# Reading a minibinder interface one replacement at a time

The target is Golgi autoantigen, golgin subfamily b, macrogolgin (with transmembrane signal), 1, from Evansella, or possibly one domain of it.

Target sequence: MNTSITHYMMNVKETVEEAQKELLDIKIIREYDPTEYSYAFKQLKELEEEASVLLETATPEEQVAIREARDLVLYTQEVMTRGI

Starting minibinder sequence: QSHAEAARSVLEGVEREVARREAETGSEKEIARLERVKREILANSLVTAVDILMAGGTAEDVRRAVEEIARTKLN

Backbone model:
Amino acid sequence: MNTSITHYMMNVKETVEEAQKELLDIKIIREYDPTEYSYAFKQLKELEEEASVLLETATPEEQVAIREARDLVLYTQEVMTRGI
Amino acid sequence: QSHAEAARSVLEGVEREVARREAETGSEKEIARLERVKREILANSLVTAVDILMAGGTAEDVRRAVEEIARTKLN
């Protein structure tokens, strides 16, 4: 397995977990912390951009996995802006 | 159908059901509770979808897992 893609997938998992924790904190009438929310969102945007770079050299099988992870990153961004 | 699409399909149904219950109640306390439950379902479901993707699971596995999360927390 490609080490760069393995690191990407682990980063996606960790960032989605962090983003959802921040969403719960904000929406459960907690004091809004725009710095932590903005940081999680920025990390999601960076993961989206990294997927585009990885796709340039990925095999067809790797491209499937990267696109699936990117779609979850994009959906997480949508949830953070809209709330569901 | 992608993993994200499977999760979205179930979660949009959850949003509709929560909205229906919110419209039926006159209680601000119940509305707050329903919003908290909705947020819990969303957070657990997205993390679960990522876990299933990384474990090599399918979009159908995601749908089933997210449906179970929703059923458990709404009931």

Every effect reported here rests on how a structure prediction model rates the interface, so structures and outcomes alike are computed rather than measured.

## 1. E24G

With E24G, in the binder's first helix, predicted affinity is essentially unchanged. Neither Glu24 nor the glycine replacing it keeps a steady contact with the target. Glycine generally destabilizes helices, but any such cost does not show in this comparison. The starting sequence remains the working design.

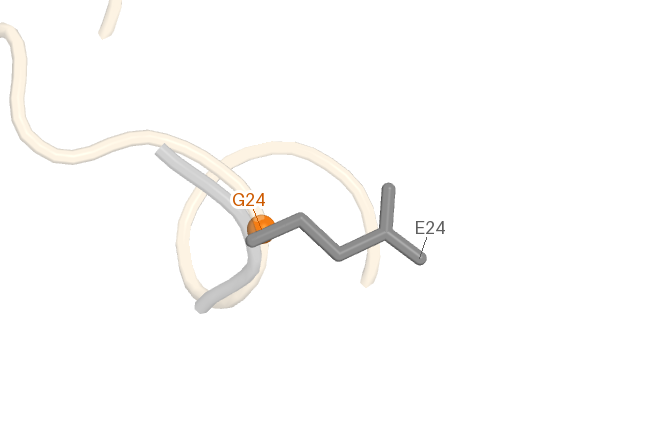
E24G, with the old side chain in gray and the new residue in orange; target residues, blue in close-ups, are too distant to be drawn here. Only one of the repeated predictions is pictured each time, with dashes for its possible hydrogen bonds; the text goes by what most predictions agree on, which may be fewer bonds.

## 2. V47W

V47W, in the second helix, is predicted to bind far more weakly. The binder's Val47 rests against Glu17 and Gln20 of the target, whereas tryptophan keeps Glu17, leaves Gln20 and reaches Lys13. The large indole probably fits poorly on a stretch of target helix that accommodates a compact side chain. Valine stays.

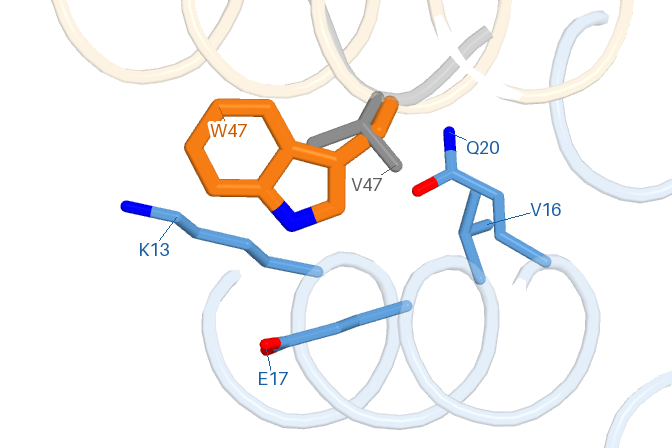
V47W beside target Lys13, Val16, Glu17 and Gln20.

## 3. V50A

The predicted effect of V50A is negative. From the second helix, the binder's Val50 touches target Lys13, Val16 and Leu72, bridging two helical segments of the target. Alanine reaches only Lys13. Removing the branched methyl groups likely leaves a hydrophobic space underfilled, and the replacement is dropped.

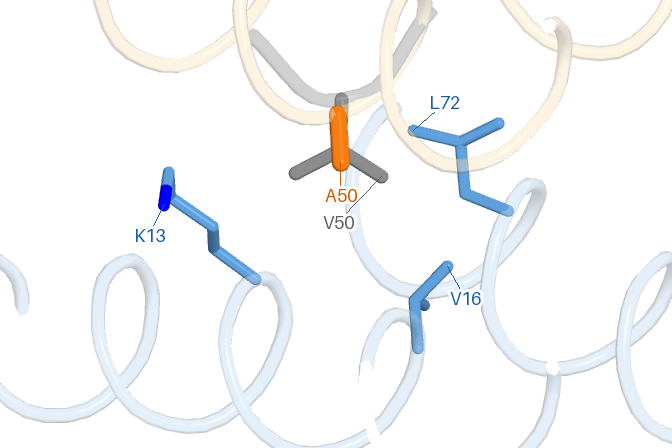
V50A with target Lys13, Val16 and Leu72.

## 4. R39E

Predicted affinity increases with R39E, a charge reversal in the second helix. The binder's Arg39 lies against target Lys27 and donates a hydrogen bond to the backbone of target Gly83. Glutamate gives up that bond, but forms a salt bridge with Lys27 and also touches the neighboring Ile28. Elsewhere, binder Ala49 gains contact with target Leu72.

The likely lesson is that a negative charge suits the surroundings of this lysine better than a positive one, even at the price of a hydrogen bond. R39E enters the working design.

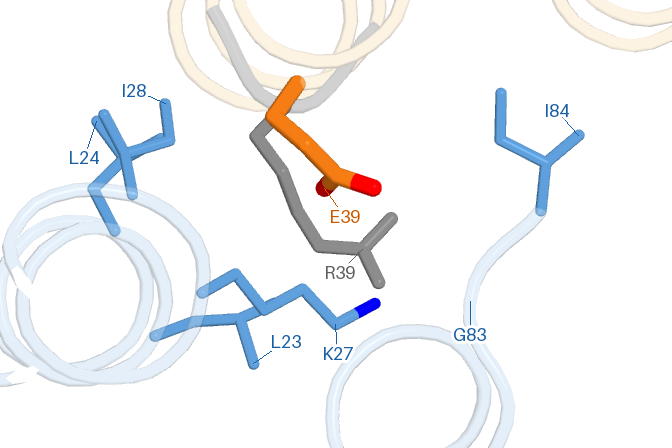
R39E among target Leu23, Leu24, Lys27, Ile28, Gly83 and Ile84.

## 5. E15L

The E15L mutant ranks about level with the new working design. Binder position 15, in the first helix, touches Ile84 at the target's C-terminus as either glutamate or leucine, so extra hydrophobicity brings no new partner. The salt bridge from binder Glu39 to target Lys27 disappears in this model without an evident penalty, which suggests that the charge at position 39 matters more than one exact pairing geometry. Glu15 is retained.

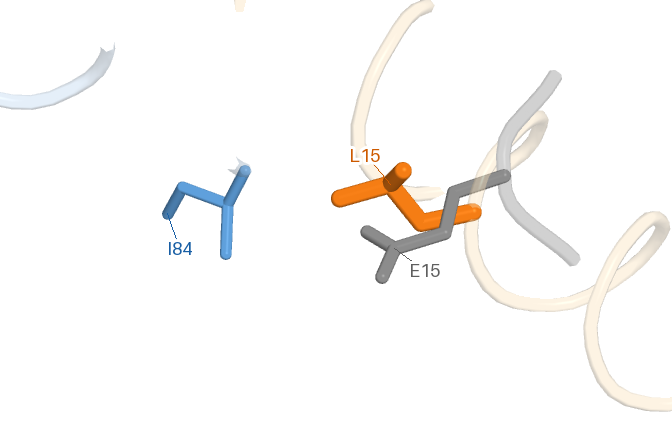
E15L next to target Ile84.

## 6. A43H

A43H ranks lower than the working design. Ala43, in the binder's second helix, sits against target Gln20 and Leu24, and histidine has the same partners, so these contacts alone do not explain the decline. One plausible reading is that the helices approach closely here, with comfortable room for a methyl group but little for a polar ring. Alanine stays.

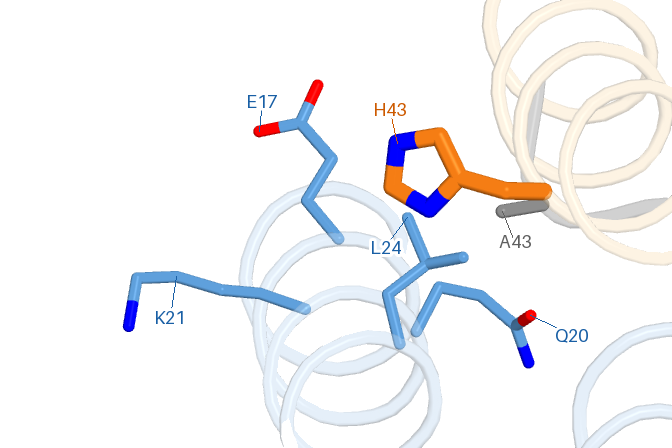
A43H facing target Glu17, Gln20, Lys21 and Leu24.

## 7. A4F

With A4F, near the start of the first helix, predicted affinity decreases sharply. The binder's Ala4 nestles against target Asp71 and Leu72. Phenylalanine keeps both and extends to target Tyr75, while binder Leu11 loses its contacts with Tyr75 and Ile84. The ring may be crowding a close approach and disturbing its neighbor's packing, so an added contact need not be a net gain. The replacement is not kept.

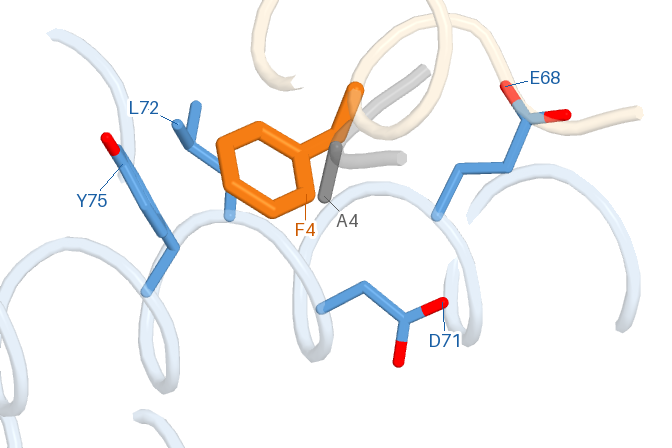
A4F with target Glu68, Asp71, Leu72 and Tyr75.

## 8. E40R

The predicted effect of E40R is neutral. In the working design, Glu40 of the second helix only grazes target Leu24 and Ile28. Arginine settles more firmly against Ile28 but forms no salt bridge, and the position appears indifferent to the charge reversal. Binder Leu11 again loses target Ile84, so that loss alone seems to cost little. Glu40 remains.

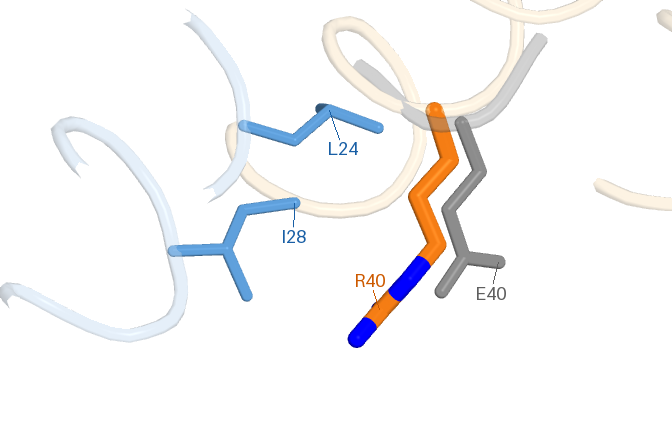
E40R near target Leu24 and Ile28.

## 9. E39K

E39K ranks far lower. The binder's Glu39 pairs with target Lys27 and leans on Ile28; lysine loses both and merely brushes target Leu24 and Gly83. A new salt bridge between binder Glu15 and target Arg82 does not make up the difference.

Both arginine and lysine have now fared worse than glutamate here, which supports the inference that positive charge is unwelcome beside Lys27. The working design keeps Glu39.

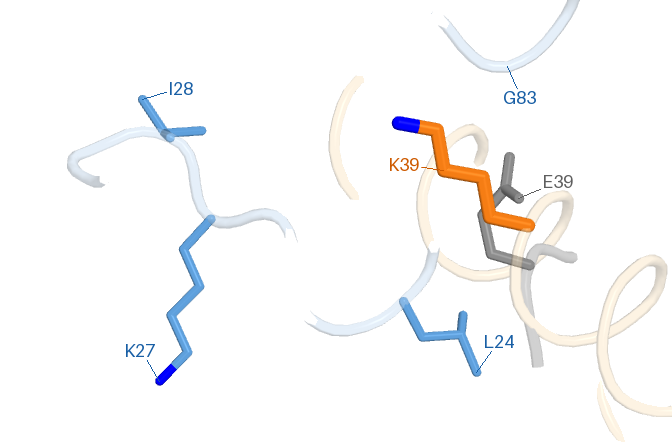
E39K with target Leu24, Lys27, Ile28 and Gly83.

## 10. D51E

Predicted affinity holds steady with D51E. Asp51, in the binder's second helix, forms a salt bridge with target Lys13. The longer glutamate preserves the bridge and adds packing against that lysine, but also lies close to the negative charge of target Glu17. These effects may offset each other, or both may simply be small. Aspartate is retained.

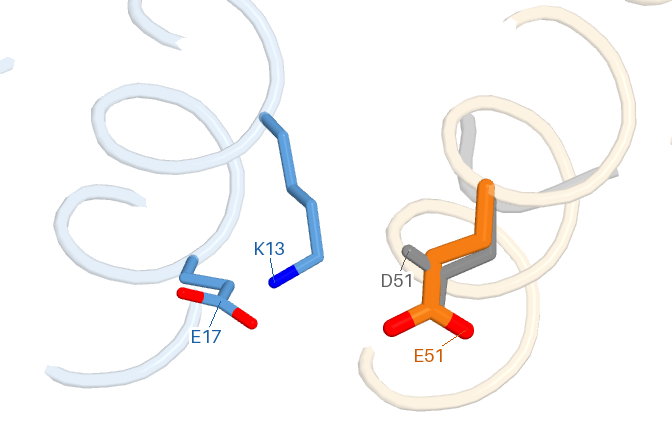
D51E beside target Lys13 and Glu17.

## 11. A43N

The A43N mutant is predicted to bind more weakly. Asparagine makes a hydrogen bond to the backbone of target Gln20, but gives up alanine's snug contact with Gln20 and Leu24. Binder Ala49 also parts from target Leu72. Together with the histidine result, this suggests that larger, polar side chains suit the spot poorly, even when they find a hydrogen bond. Ala43 stays in place.

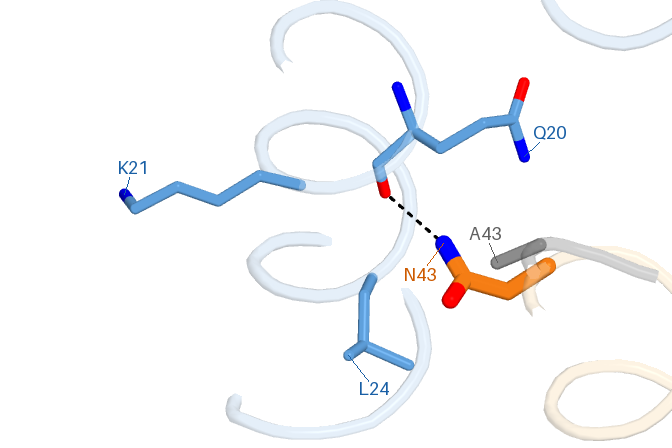
A43N facing target Gln20, Lys21 and Leu24.

## 12. R8Y

R8Y, in the first helix, has a strongly negative predicted effect. The binder's Arg8 lies along target Tyr75 and forms a salt bridge with target Glu78, although it also sits near the like charge of target Arg82. Tyrosine preserves only the Tyr75 contact, and elsewhere binder Leu46 loses touch with target Val79.

The pairing with Glu78 is probably worth more than any relief from repulsion, though the altered packing may share the blame. Arg8 is kept.

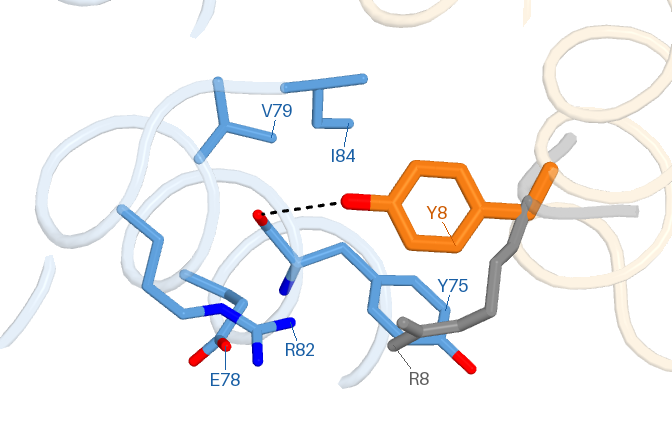
R8Y among target Tyr75, Glu78, Val79, Arg82 and Ile84.

## 13. A4N

Predicted affinity decreases with A4N. Asparagine still touches target Asp71, but trades alanine's contact with Leu72 for one with Tyr75, and binder Leu46 separates from target Gln20. An aromatic and a polar replacement have both lost ground at position 4, the larger one more severely, so limited space is the simplest explanation. The working design retains alanine.

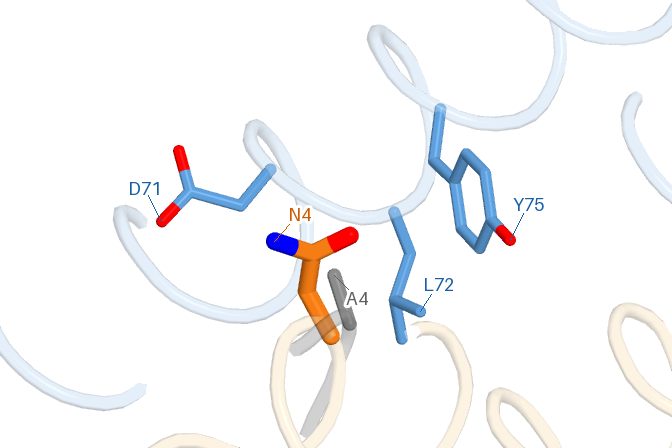
A4N with target Asp71, Leu72 and Tyr75.

## 14. E40K

E40K leaves the ranking about where it is. Like arginine, lysine rests against target Ile28, which the binder's Glu40 only skims. The contrast with position 39 is instructive: adjacent residues point about 100 degrees apart around a helix, so one can face a charged partner while the next sits at the rim. The replacement is not carried forward.

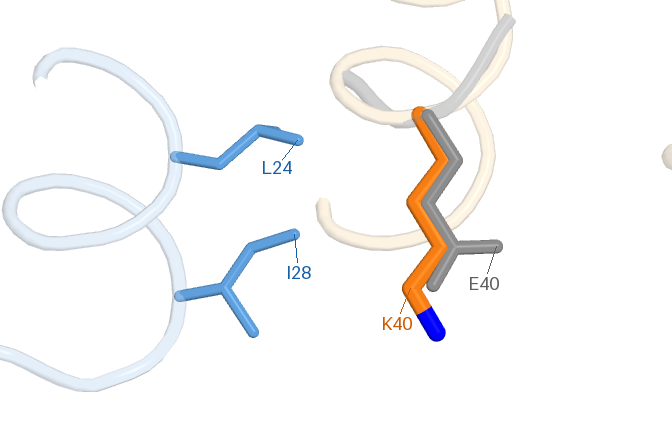
E40K near target Leu24 and Ile28.

## 15. L42I

L42I, in the second helix, is predicted to bind more tightly. The binder's Leu42 and its isoleucine replacement both contact target Val79 and Ile84, so the contacts do not account for the gain. Isoleucine is the same size but branches closer to the backbone, and that shape may fit this hydrophobic patch better. L42I joins R39E in the working design.

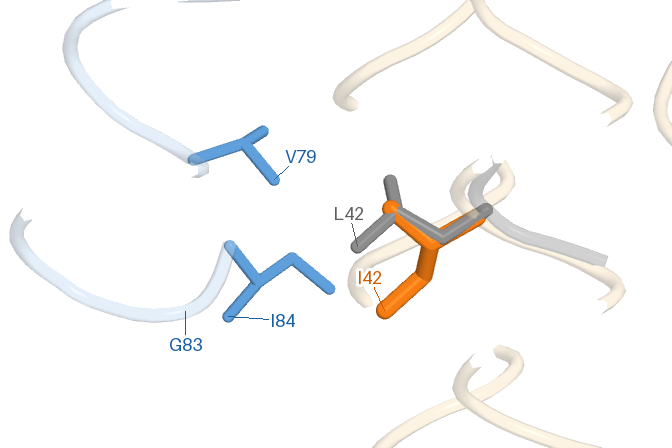
L42I beside target Val79, Gly83 and Ile84.

## 16. E40Q

Against the updated working design, E40Q makes no appreciable difference to predicted affinity. Glutamine turns glutamate's glancing contact with target Ile28 into a steadier one, and binder Val47 picks up target Gln20. Negative, positive and neutral side chains have now performed alike at position 40, as expected of a peripheral site. Glu40 stays.

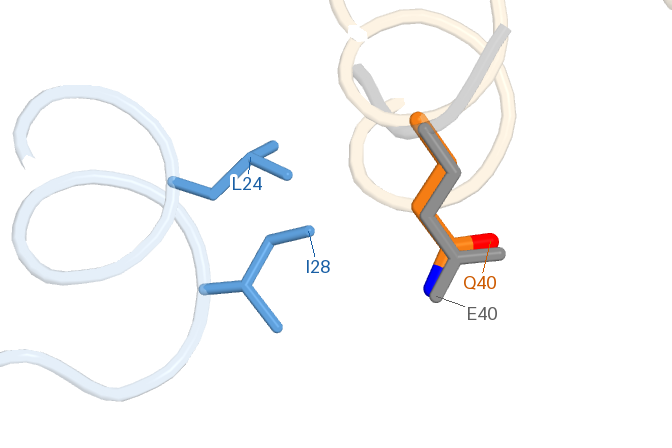
E40Q with target Leu24 and Ile28.

## 17. L53W

The L53W mutant ranks much lower. Leu53, late in the binder's second helix, fits against target Glu68, Ala69 and Leu72. Tryptophan keeps these partners and adds target Met9, but binder Ala49 loses target Leu72 and binder Val50 loses target Val12. The bulky ring may wedge the surfaces apart and loosen the hydrophobic packing one turn away. Leucine is retained.

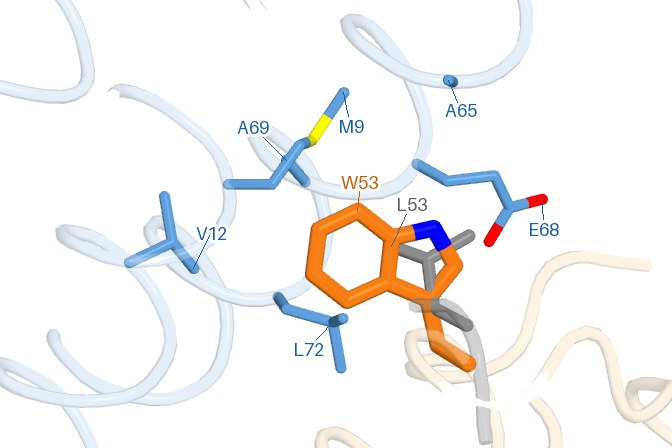
L53W among target Met9, Val12, Ala65, Glu68, Ala69 and Leu72.

## The final design and what the target favors

The best design overall is R39E+L42I. It ranks far higher than the starting minibinder, and its interface is predicted with confidence.

Final sequence: QSHAEAARSVLEGVEREVARREAETGSEKEIARLERVKEEIIANSLVTAVDILMAGGTAEDVRRAVEEIARTKLN

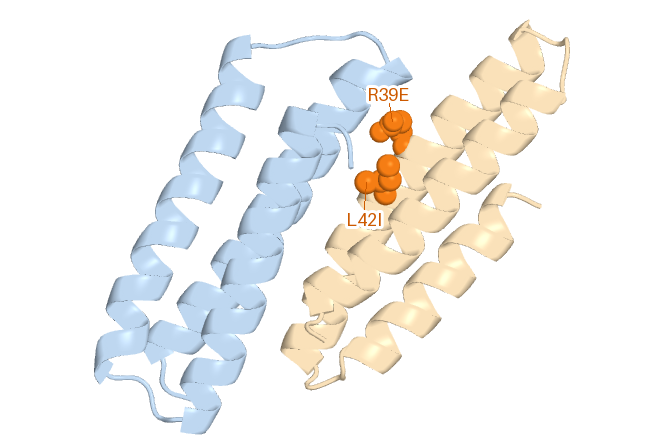
The whole final complex, with the target in pale blue, the binder in pale orange and the side chains of R39E+L42I as orange spheres.

The predictions favor a closely fitted hydrophobic strip along the binder's second helix. Isoleucine is preferred to leucine at position 42, against target Val79 and Ile84. Position 50 appears to need the reach of valine to meet target Val12, Val16 and Leu72, while Val47 and Leu53 do much better than tryptophan. Binder Leu46, Ala49 and Met54 complete the strip. On the first helix, Leu11 meets target Tyr75 and Ile84, and His3 hydrogen-bonds to target Glu68. These five binder positions are untested, so their roles rest on the modelled contacts alone.

Around that strip, the predictions favor complementary charges: glutamate at binder position 39 beside target Lys27, and arginine at position 8 beside target Glu78. At position 51, either acidic residue pairs with target Lys13. Binder positions 4 and 43 do best with alanine, apparently because the helices approach closely there, whereas positions 15, 24 and 40 tolerate the replacements tried without benefiting from them.

For predicted affinity, the changes to avoid are enlarging those two alanines, placing tryptophan at 47 or 53, shrinking Val50, putting a positive charge at 39 and giving up the charge of Arg8.